Interviewer: The target is an ImmA/IrrE family metallo-endopeptidase from Aeromicrobium.

Target sequence: MSTSSKPHPHPWAEWAKFPHIRIWWRHDLPDHVLGKTDGVRNVWHNIKALQVERRCSTRHEQEHILAGHDGCQEGRVEALIQWRAAKWLCPNPHDVADAIVWADGDLHLAADHLWLDMTRMEARLDRRFMHPAEARVIEKKCSEELHP

Starting binder: MIEEYESPVIYFPEENGYVYLGPAFLDKNDNVILIKDGDNTIVEISLEEFAKKQGMTPEEAKKLLEKVKQ

Here is the predicted structure of the unmutated complex.
């Protein structure tokens, strides 16, 4: 069974678009902090993060920079950035639906298949930001192929 | 020490579409040392192989990696 027929998007090449950004790898970040940025010159990555977390946090910080954020964001703004990162990392809602069906509804397994951490997996499904057409694709395939 | 490493973001396409993303160091033998995430696995490849995967010359790759301080 194939739930993806193409390579996962890779955000690190996008750093070429941000030539003024310096990248640091830190041991002293709290375990739950995968990365952070000052929005103008620096991105700090948690060196203890798993490869999937590094992939996800890289795009997350890129989205903050693109939005012009120069500090911590919270609430709906942070949720929007999480969604934008997740959408960039997994743009095709059919891939999302296929992964969920393949995983028999286990979102952790589906996230692993899509190469997303759980933060981005949950964000990708955030109904506040998802286009209704995408939501319909995911809901339809899941309702037709996942049975109680 | 405030920062642990200053290193470029490194991209390695894998056969199955997976990639390595992390700091890279150049050792005294021109081997590139990659620190794998939370498992702390070190991966060694030649400077020539690293440069090929990055789409640059070995000279460009060496200059890039010489910016790494720790």
């Amino acid at each position: 069974m194939s739930t993806s027929s193409k390579p996962h998007p890779h955000p690190w090449a996008e750093w070429a678009k941000f030539p003024h950004i310096r990248i640091w790898w830190r041991h002293d970040l709290p375990d739950h902090v995968l990365g952070k940025t000052d929005g103008v010159r620096n991105v700090w990555h948690n060196i203890k993060a798993l490869q999937v977390e590094r992939r996800c946090s890289t795009r997350h910080e890129q989205e903050h920079i693109l939005a012009g954020h120069d500090g911590c964001q919270e609430g709906r703004v942070e949720a929007l950035i999480q969604w934008r990162a997740a959408k960039w990392l997994c743009p095709n809602p059919h891939d999302v639906a296929d992964a969920i069906v393949w995983a028999d509804g286990d979102l952790h397994l589906a996230a692993d298949h899509l190469w997303l951490d759980m933060t981005r997996m949950e964000a990708r499904l955030d109904r506040r930001f998802m286009h209704p057409a995408e939501a319909r694709v995911i809901e339809k395939k899941c309702s037709e192929e996942l049975h109680p | 020490m405030i920062e642990e490493y200053e290193s470029p973001v490194i991209y390695f396409p894998e056969e199955n579409g997976y990639v390595y993303l992390g700091p890279a160091f150049l050792d005294k033998n021109d081997n590139v040392i990659l620190i794998k995430d939370g498992d702390n696995t070190i991966v060694e490849i030649s400077l020539e192989e690293f440069a090929k995967k990055q789409g640059m010359t070995p000279e460009e790759a060496k200059k890039l990696l010489e910016k790494v301080k720790q």

Designer: All structures and binding outcomes here are computed predictions, not measurements.

Interviewer: The first candidate changes the binder's tyrosine 11 to methionine, tyrosine 20 to glutamine and glycine 22 to leucine. What happens?

Designer: The starting binder has no reliable placement on the target, so its contacts are unknown. The candidate comes out behind in the prediction and is also unplaced, leaving the cause unclear.

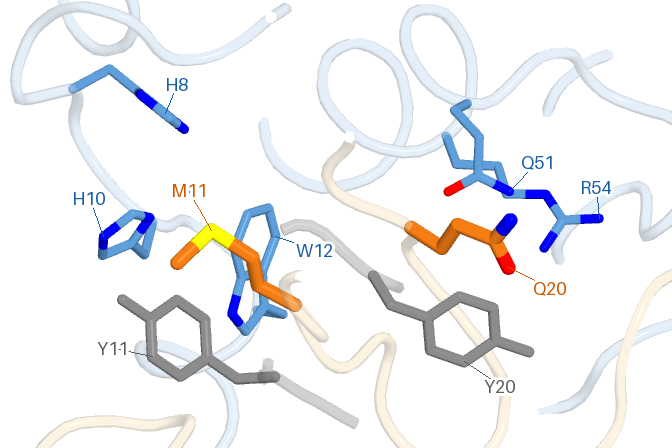
Tyrosine 11 to methionine and tyrosine 20 to glutamine, old side chains gray and new ones orange, with target His8, His10, Trp12, Gln51 and Arg54 in blue. Throughout, dashed lines are the polar contacts of just the one model drawn; the text goes by what most predictions agree on, which may be fewer bonds.

Interviewer: What about tyrosine 5 to leucine, tyrosine 18 to valine and proline 23 to isoleucine?

Designer: Predicted affinity falls relative to the start, again without trustworthy contacts to explain why.

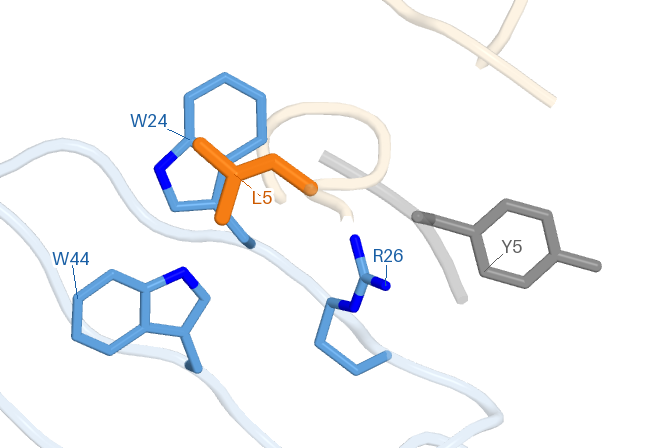
Tyrosine 5 to leucine, with target Trp24, Arg26 and Trp44.

Interviewer: And tyrosine 18 to tryptophan with proline 23 to arginine?

Designer: The pair is predicted to diminish binding. Where the binder sits remains uncertain.

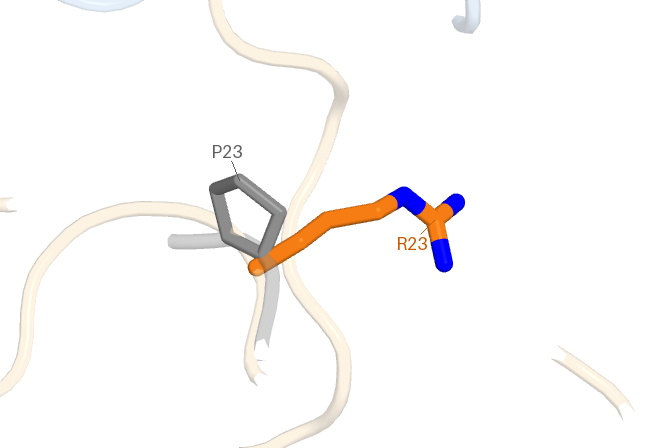
Proline 23 to arginine, with no target residue close enough to draw.

Interviewer: How does glycine 22 to proline fare alone?

Designer: It comes out behind in the prediction, still unplaced. Proline restricts the backbone and may suit this binder strand poorly. The start remains the baseline.

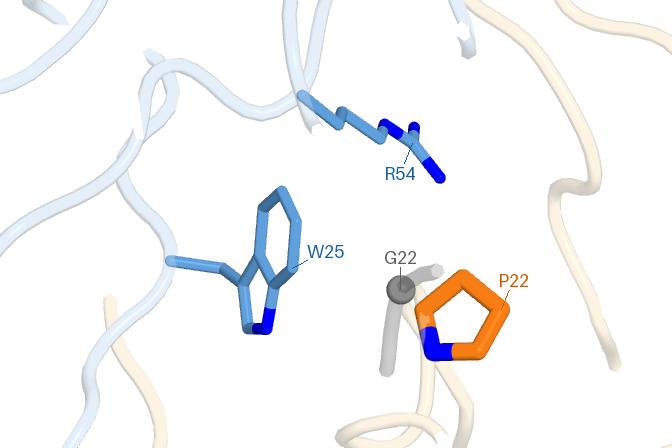
Glycine 22 to proline, with target Trp25 and Arg54.

Interviewer: What about lysine 36 to aspartate, on another strand?

Designer: The lysine's contacts are unknown. Predicted affinity rises sharply, and this becomes the baseline. The binder now has a credible placement, with Asp36 just brushing target Gln51 and Arg54. Such light contact explains little, but removing a positive charge near Arg54 may relieve repulsion.

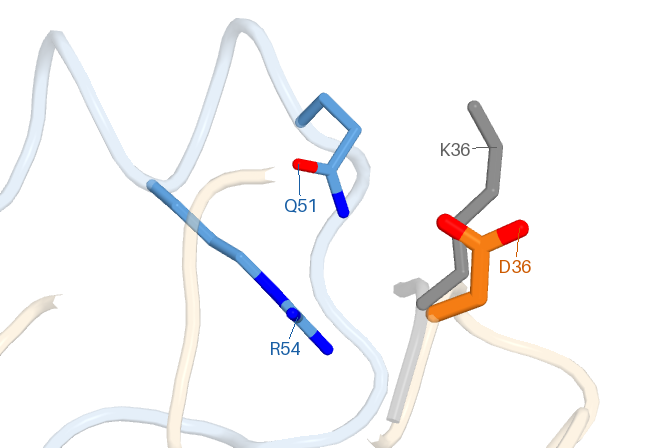
Lysine 36 to aspartate, with target Gln51 and Arg54.

Interviewer: Next come isoleucine 2 to glutamine, tyrosine 18 to arginine and valine 19 to glycine.

Designer: All lie in binder loops. Ile2 grazes target His27, Tyr18 grazes target Gln51, and Val19 rests against target Trp115. The trio is predicted to boost binding and is carried forward.

Arg18 now hydrogen-bonds to the backbone of target Asp112 and His113 and lies against Trp115. Gln2 and Gly19 only skim target His27 and Gln51, respectively, while binder Glu3 comes near the like-charged target Asp28. Arginine suits backbone oxygens and aromatic faces, so it plausibly contributes, though its effect isn't isolated.

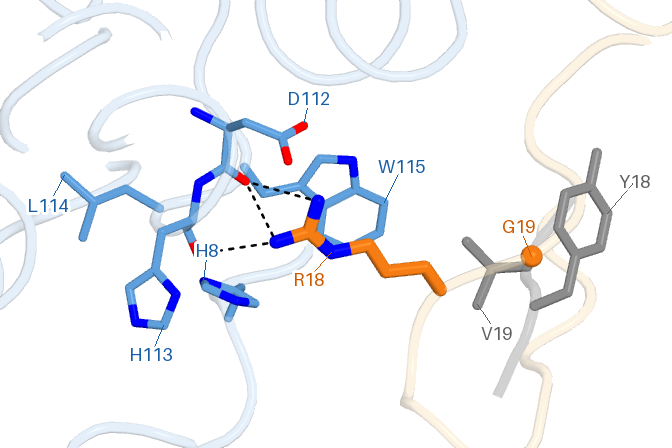
Tyrosine 18 to arginine and valine 19 to glycine, with target Asp112, His113 and Trp115.

Interviewer: What does asparagine 40 to glutamine do?

Designer: Asn40, in a binder loop, hydrogen-bonds to the backbone of target Ile47. Predicted affinity is about unchanged, so the baseline stays. Gln40 finds no lasting partner, and binder Leu21 loses its packing against target Arg54, suggesting that both contacts are dispensable.

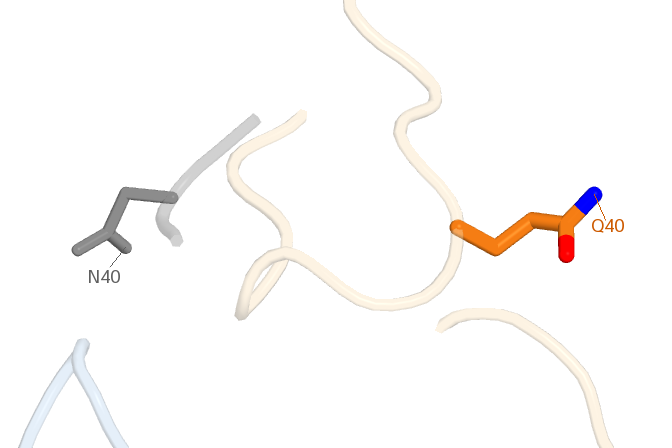
Asparagine 40 to glutamine, with no target residue near enough to show.

Interviewer: And aspartate 36 to methionine with asparagine 40 to aspartate?

Designer: Asp36 now hydrogen-bonds to target Gln51, and Asn40 to target Ile47. The candidate comes out level in the prediction and isn't kept. Met36 bonds through its backbone to target Gln51 and Arg54, Asp40 bonds to target His27, and binder Leu21 again loses its Arg54 packing. Perhaps the earlier gain owes more to removing lysine than to adding aspartate.

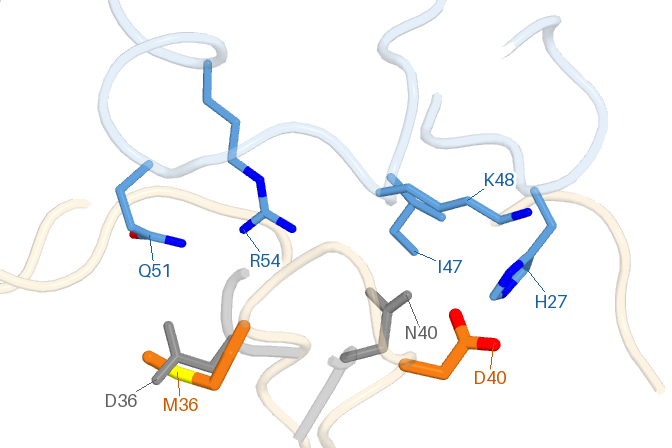
Aspartate 36 to methionine and asparagine 40 to aspartate, with target His27, Ile47, Gln51 and Arg54.

Interviewer: How about serine 7 to valine with proline 23 to valine?

Designer: Ser7, on the binder's first strand, pairs backbone to backbone with target Ile23 and makes a backbone hydrogen bond to target Trp25. Binder Pro23 leans on that same tryptophan. Predicted affinity falls steeply, and the placement becomes unreliable. Either mutation could disturb the fit around Trp25.

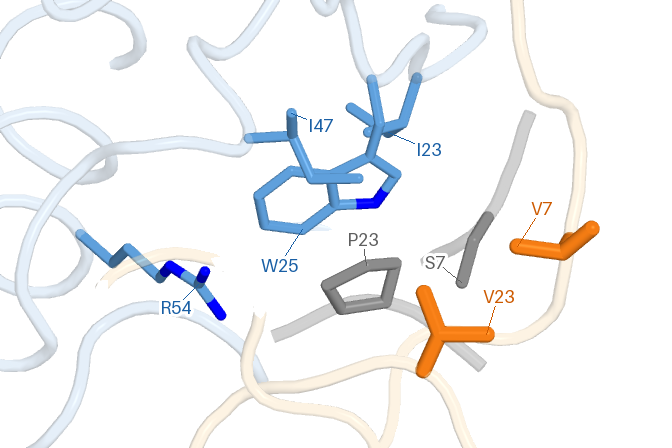
Serine 7 to valine and proline 23 to valine, with target Ile23, Trp25, Ile47 and Arg54.

Interviewer: Suppose serine 7 to valine comes with tyrosine 11 to methionine instead?

Designer: Ser7 makes those backbone bonds, and Tyr11 nestles against target His10 and Trp12. This comes out far behind in the prediction. Val7 merely grazes target Ile23, Met11 has no stable contact, and binder Val9 leaves target Trp25, although Asp36 gains a backbone bond to target Gln51. Both candidates with Val7 suggest that its branched side chain disrupts the strand pairing, but losing the aromatic ring may also matter here.

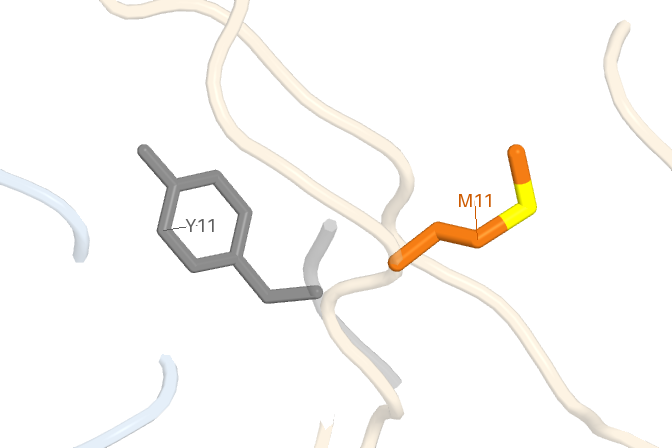
Tyrosine 11 to methionine, with no target residue within drawing range.

Interviewer: What about tyrosine 11 to leucine, arginine 18 to glutamate and isoleucine 35 to threonine?

Designer: Tyr11 meets target His10 and Trp12, and Arg18 meets target Asp112, His113 and Trp115. Ile35 sits against target Ile47 and bonds through its backbone to target Arg54. The set is predicted to diminish binding greatly, leaving no dependable placement. Glutamate probably suits the backbone oxygens poorly, but three contact sites change at once.

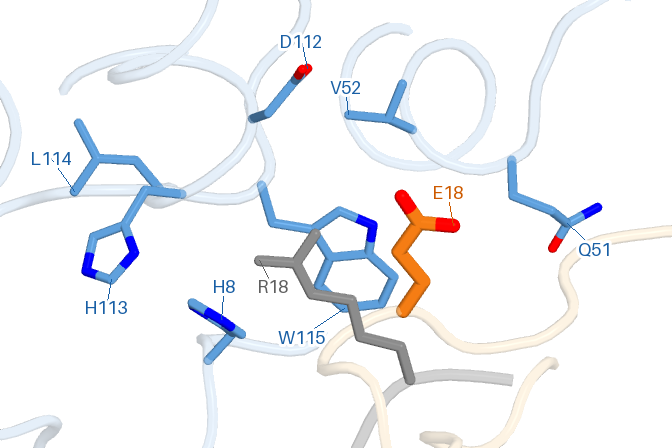
Arginine 18 to glutamate, with target residues including Asp112, His113 and Trp115.

Interviewer: And glutamate 3 to serine alone?

Designer: Glu3 shares a backbone hydrogen bond with target His27 and lies near target Asp28. Predicted affinity holds roughly steady, and the baseline keeps glutamate. Ser3 preserves the bond and removes the like-charge pairing, so the backbone seems to matter more than the side chain.

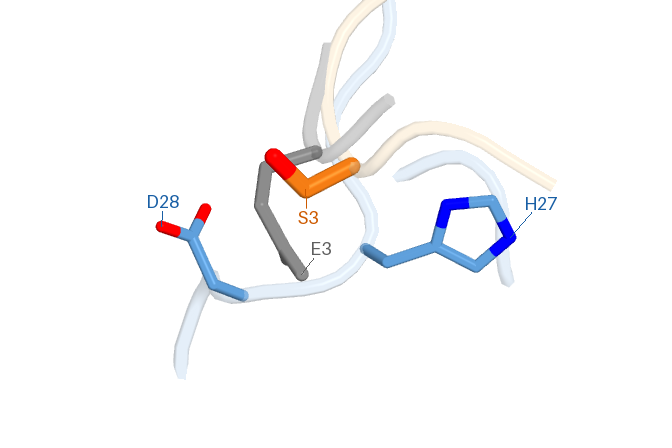
Glutamate 3 to serine, with target His27 and Asp28.

Interviewer: What follows from glutamate 6 to aspartate with leucine 21 to alanine?

Designer: Glu6 lies against target Arg22 and Trp24, forming a salt bridge with the arginine. Leu21 fits among target Trp12, Gln51, Arg54 and Arg55. Predicted affinity falls. Asp6 keeps the bridge and the Trp24 contact but loses packing against Arg22. Ala21 retains backbone bonds to Gln51 and Arg54 but packs against only Trp12. The shorter side chains probably fill the interface less well.

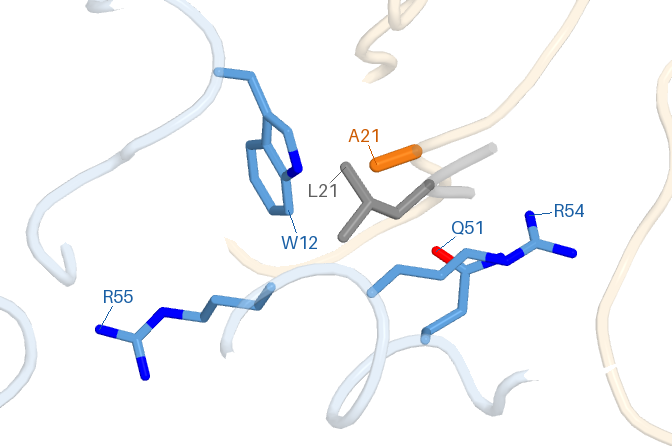
Leucine 21 to alanine, with target Trp12, Gln51, Arg54 and Arg55.

Interviewer: How about arginine 18 to alanine, proline 23 to glycine and aspartate 36 to glutamate?

Designer: Arg18 engages the target patch around Trp115, Pro23 touches target Trp25, and Asp36 bonds to target Gln51. The candidate comes out far behind in the prediction and cannot be placed reliably. Lost arginine bonds and a looser loop are plausible causes, though the mutations can't be separated.

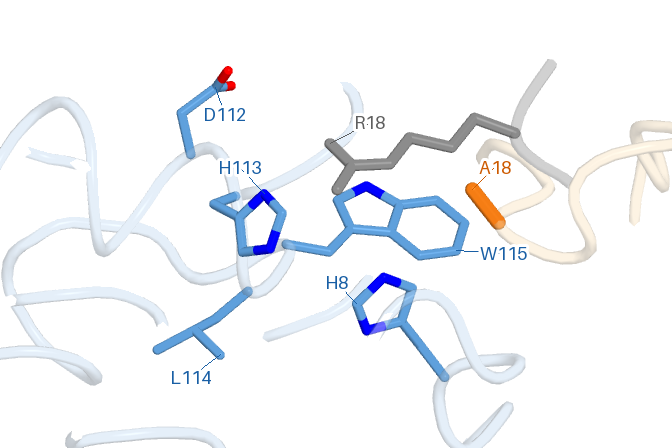
Arginine 18 to alanine, with target His8, Asp112, His113, Leu114 and Trp115.

Interviewer: And glutamine 2 to isoleucine, arginine 18 to proline and leucine 64 to phenylalanine?

Designer: Gln2 skims target His27, Arg18 bonds to the target backbone, and Leu64, in a binder helix, has no lasting target contact. Together the mutations are predicted to diminish binding. Pro18 rests against target Gln51 and Trp115, and binder Tyr11 also reaches Trp115, while positions 2 and 64 gain nothing. The added packing may not make up for arginine's hydrogen bonds.

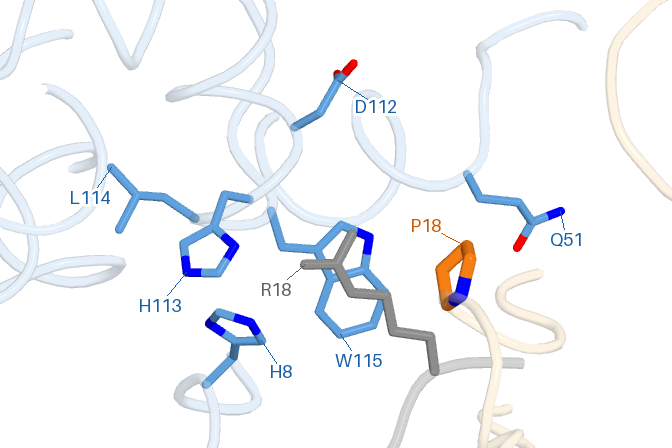
Arginine 18 to proline, with target residues including Gln51, Asp112, His113 and Trp115.

Interviewer: What about phenylalanine 12 to leucine with asparagine 40 to proline?

Designer: Binder Phe12 has no steady target partner, and Asn40 bonds to the backbone of target Ile47. Predicted affinity rises, and both mutations join the baseline. Pro40 settles against target His27 and Lys48, while Leu12 stays off the interface. Binder Tyr5, Glu6 and Leu21 lose packing against target His27, Arg22 and Arg54, respectively. Proline may stiffen its loop and supply a useful surface, but Leu12 could help indirectly.

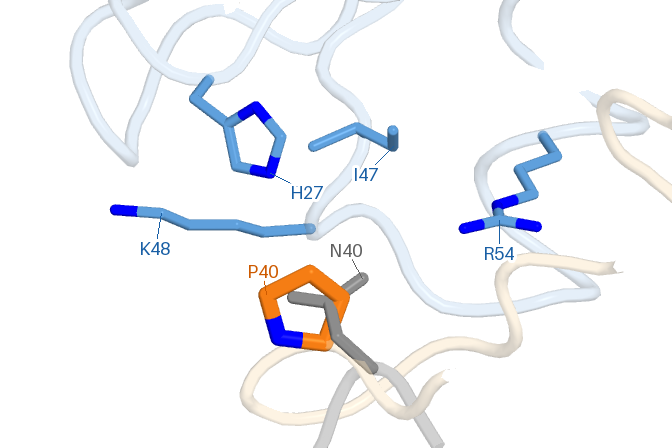
Asparagine 40 to proline, with target His27, Ile47, Lys48 and Arg54.

Interviewer: Which design is best overall?

Designer: That one, far ahead of the start in the prediction and with a confidently modelled interface. It carries Gln2, Leu12, Arg18, Gly19, Asp36 and Pro40.

Final sequence: MQEEYESPVIYLPEENGRGYLGPAFLDKNDNVILIDDGDPTIVEISLEEFAKKQGMTPEEAKKLLEKVKQ

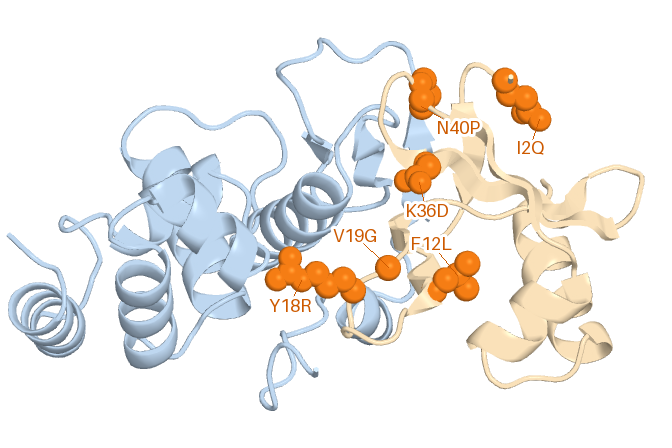
The final complex, target pale blue and binder pale orange, with side chains that differ from the start as orange spheres.

Interviewer: What does this target want from a binder?

Designer: The predictions favor backbone pairing from binder Glu3, Tyr5 and Ser7 to target His27, Trp25 and Ile23, flanked by salt bridges from binder Glu4 and Glu6 to target Arg26 and Arg22.

They also favor nonpolar or aromatic cover: binder Val9, Tyr11 and Leu21 around target Trp12, Val9 and Pro23 against target Trp25, and Tyr5 and Ile35 against target Ile47. Binder position 18 appears to suit arginine, which reaches the target backbone beside Trp115. Binder Asp36 and Asp37 hydrogen-bond to target Gln51, and proline fits at 40, although that position and position 3 tolerate alternatives.

The clearest thing to avoid is lysine at 36. The predictions also disfavor valine at 7, shorter side chains at 6 and 21, and replacing Tyr11, Arg18 or Pro23, though those warnings all come from combined mutations.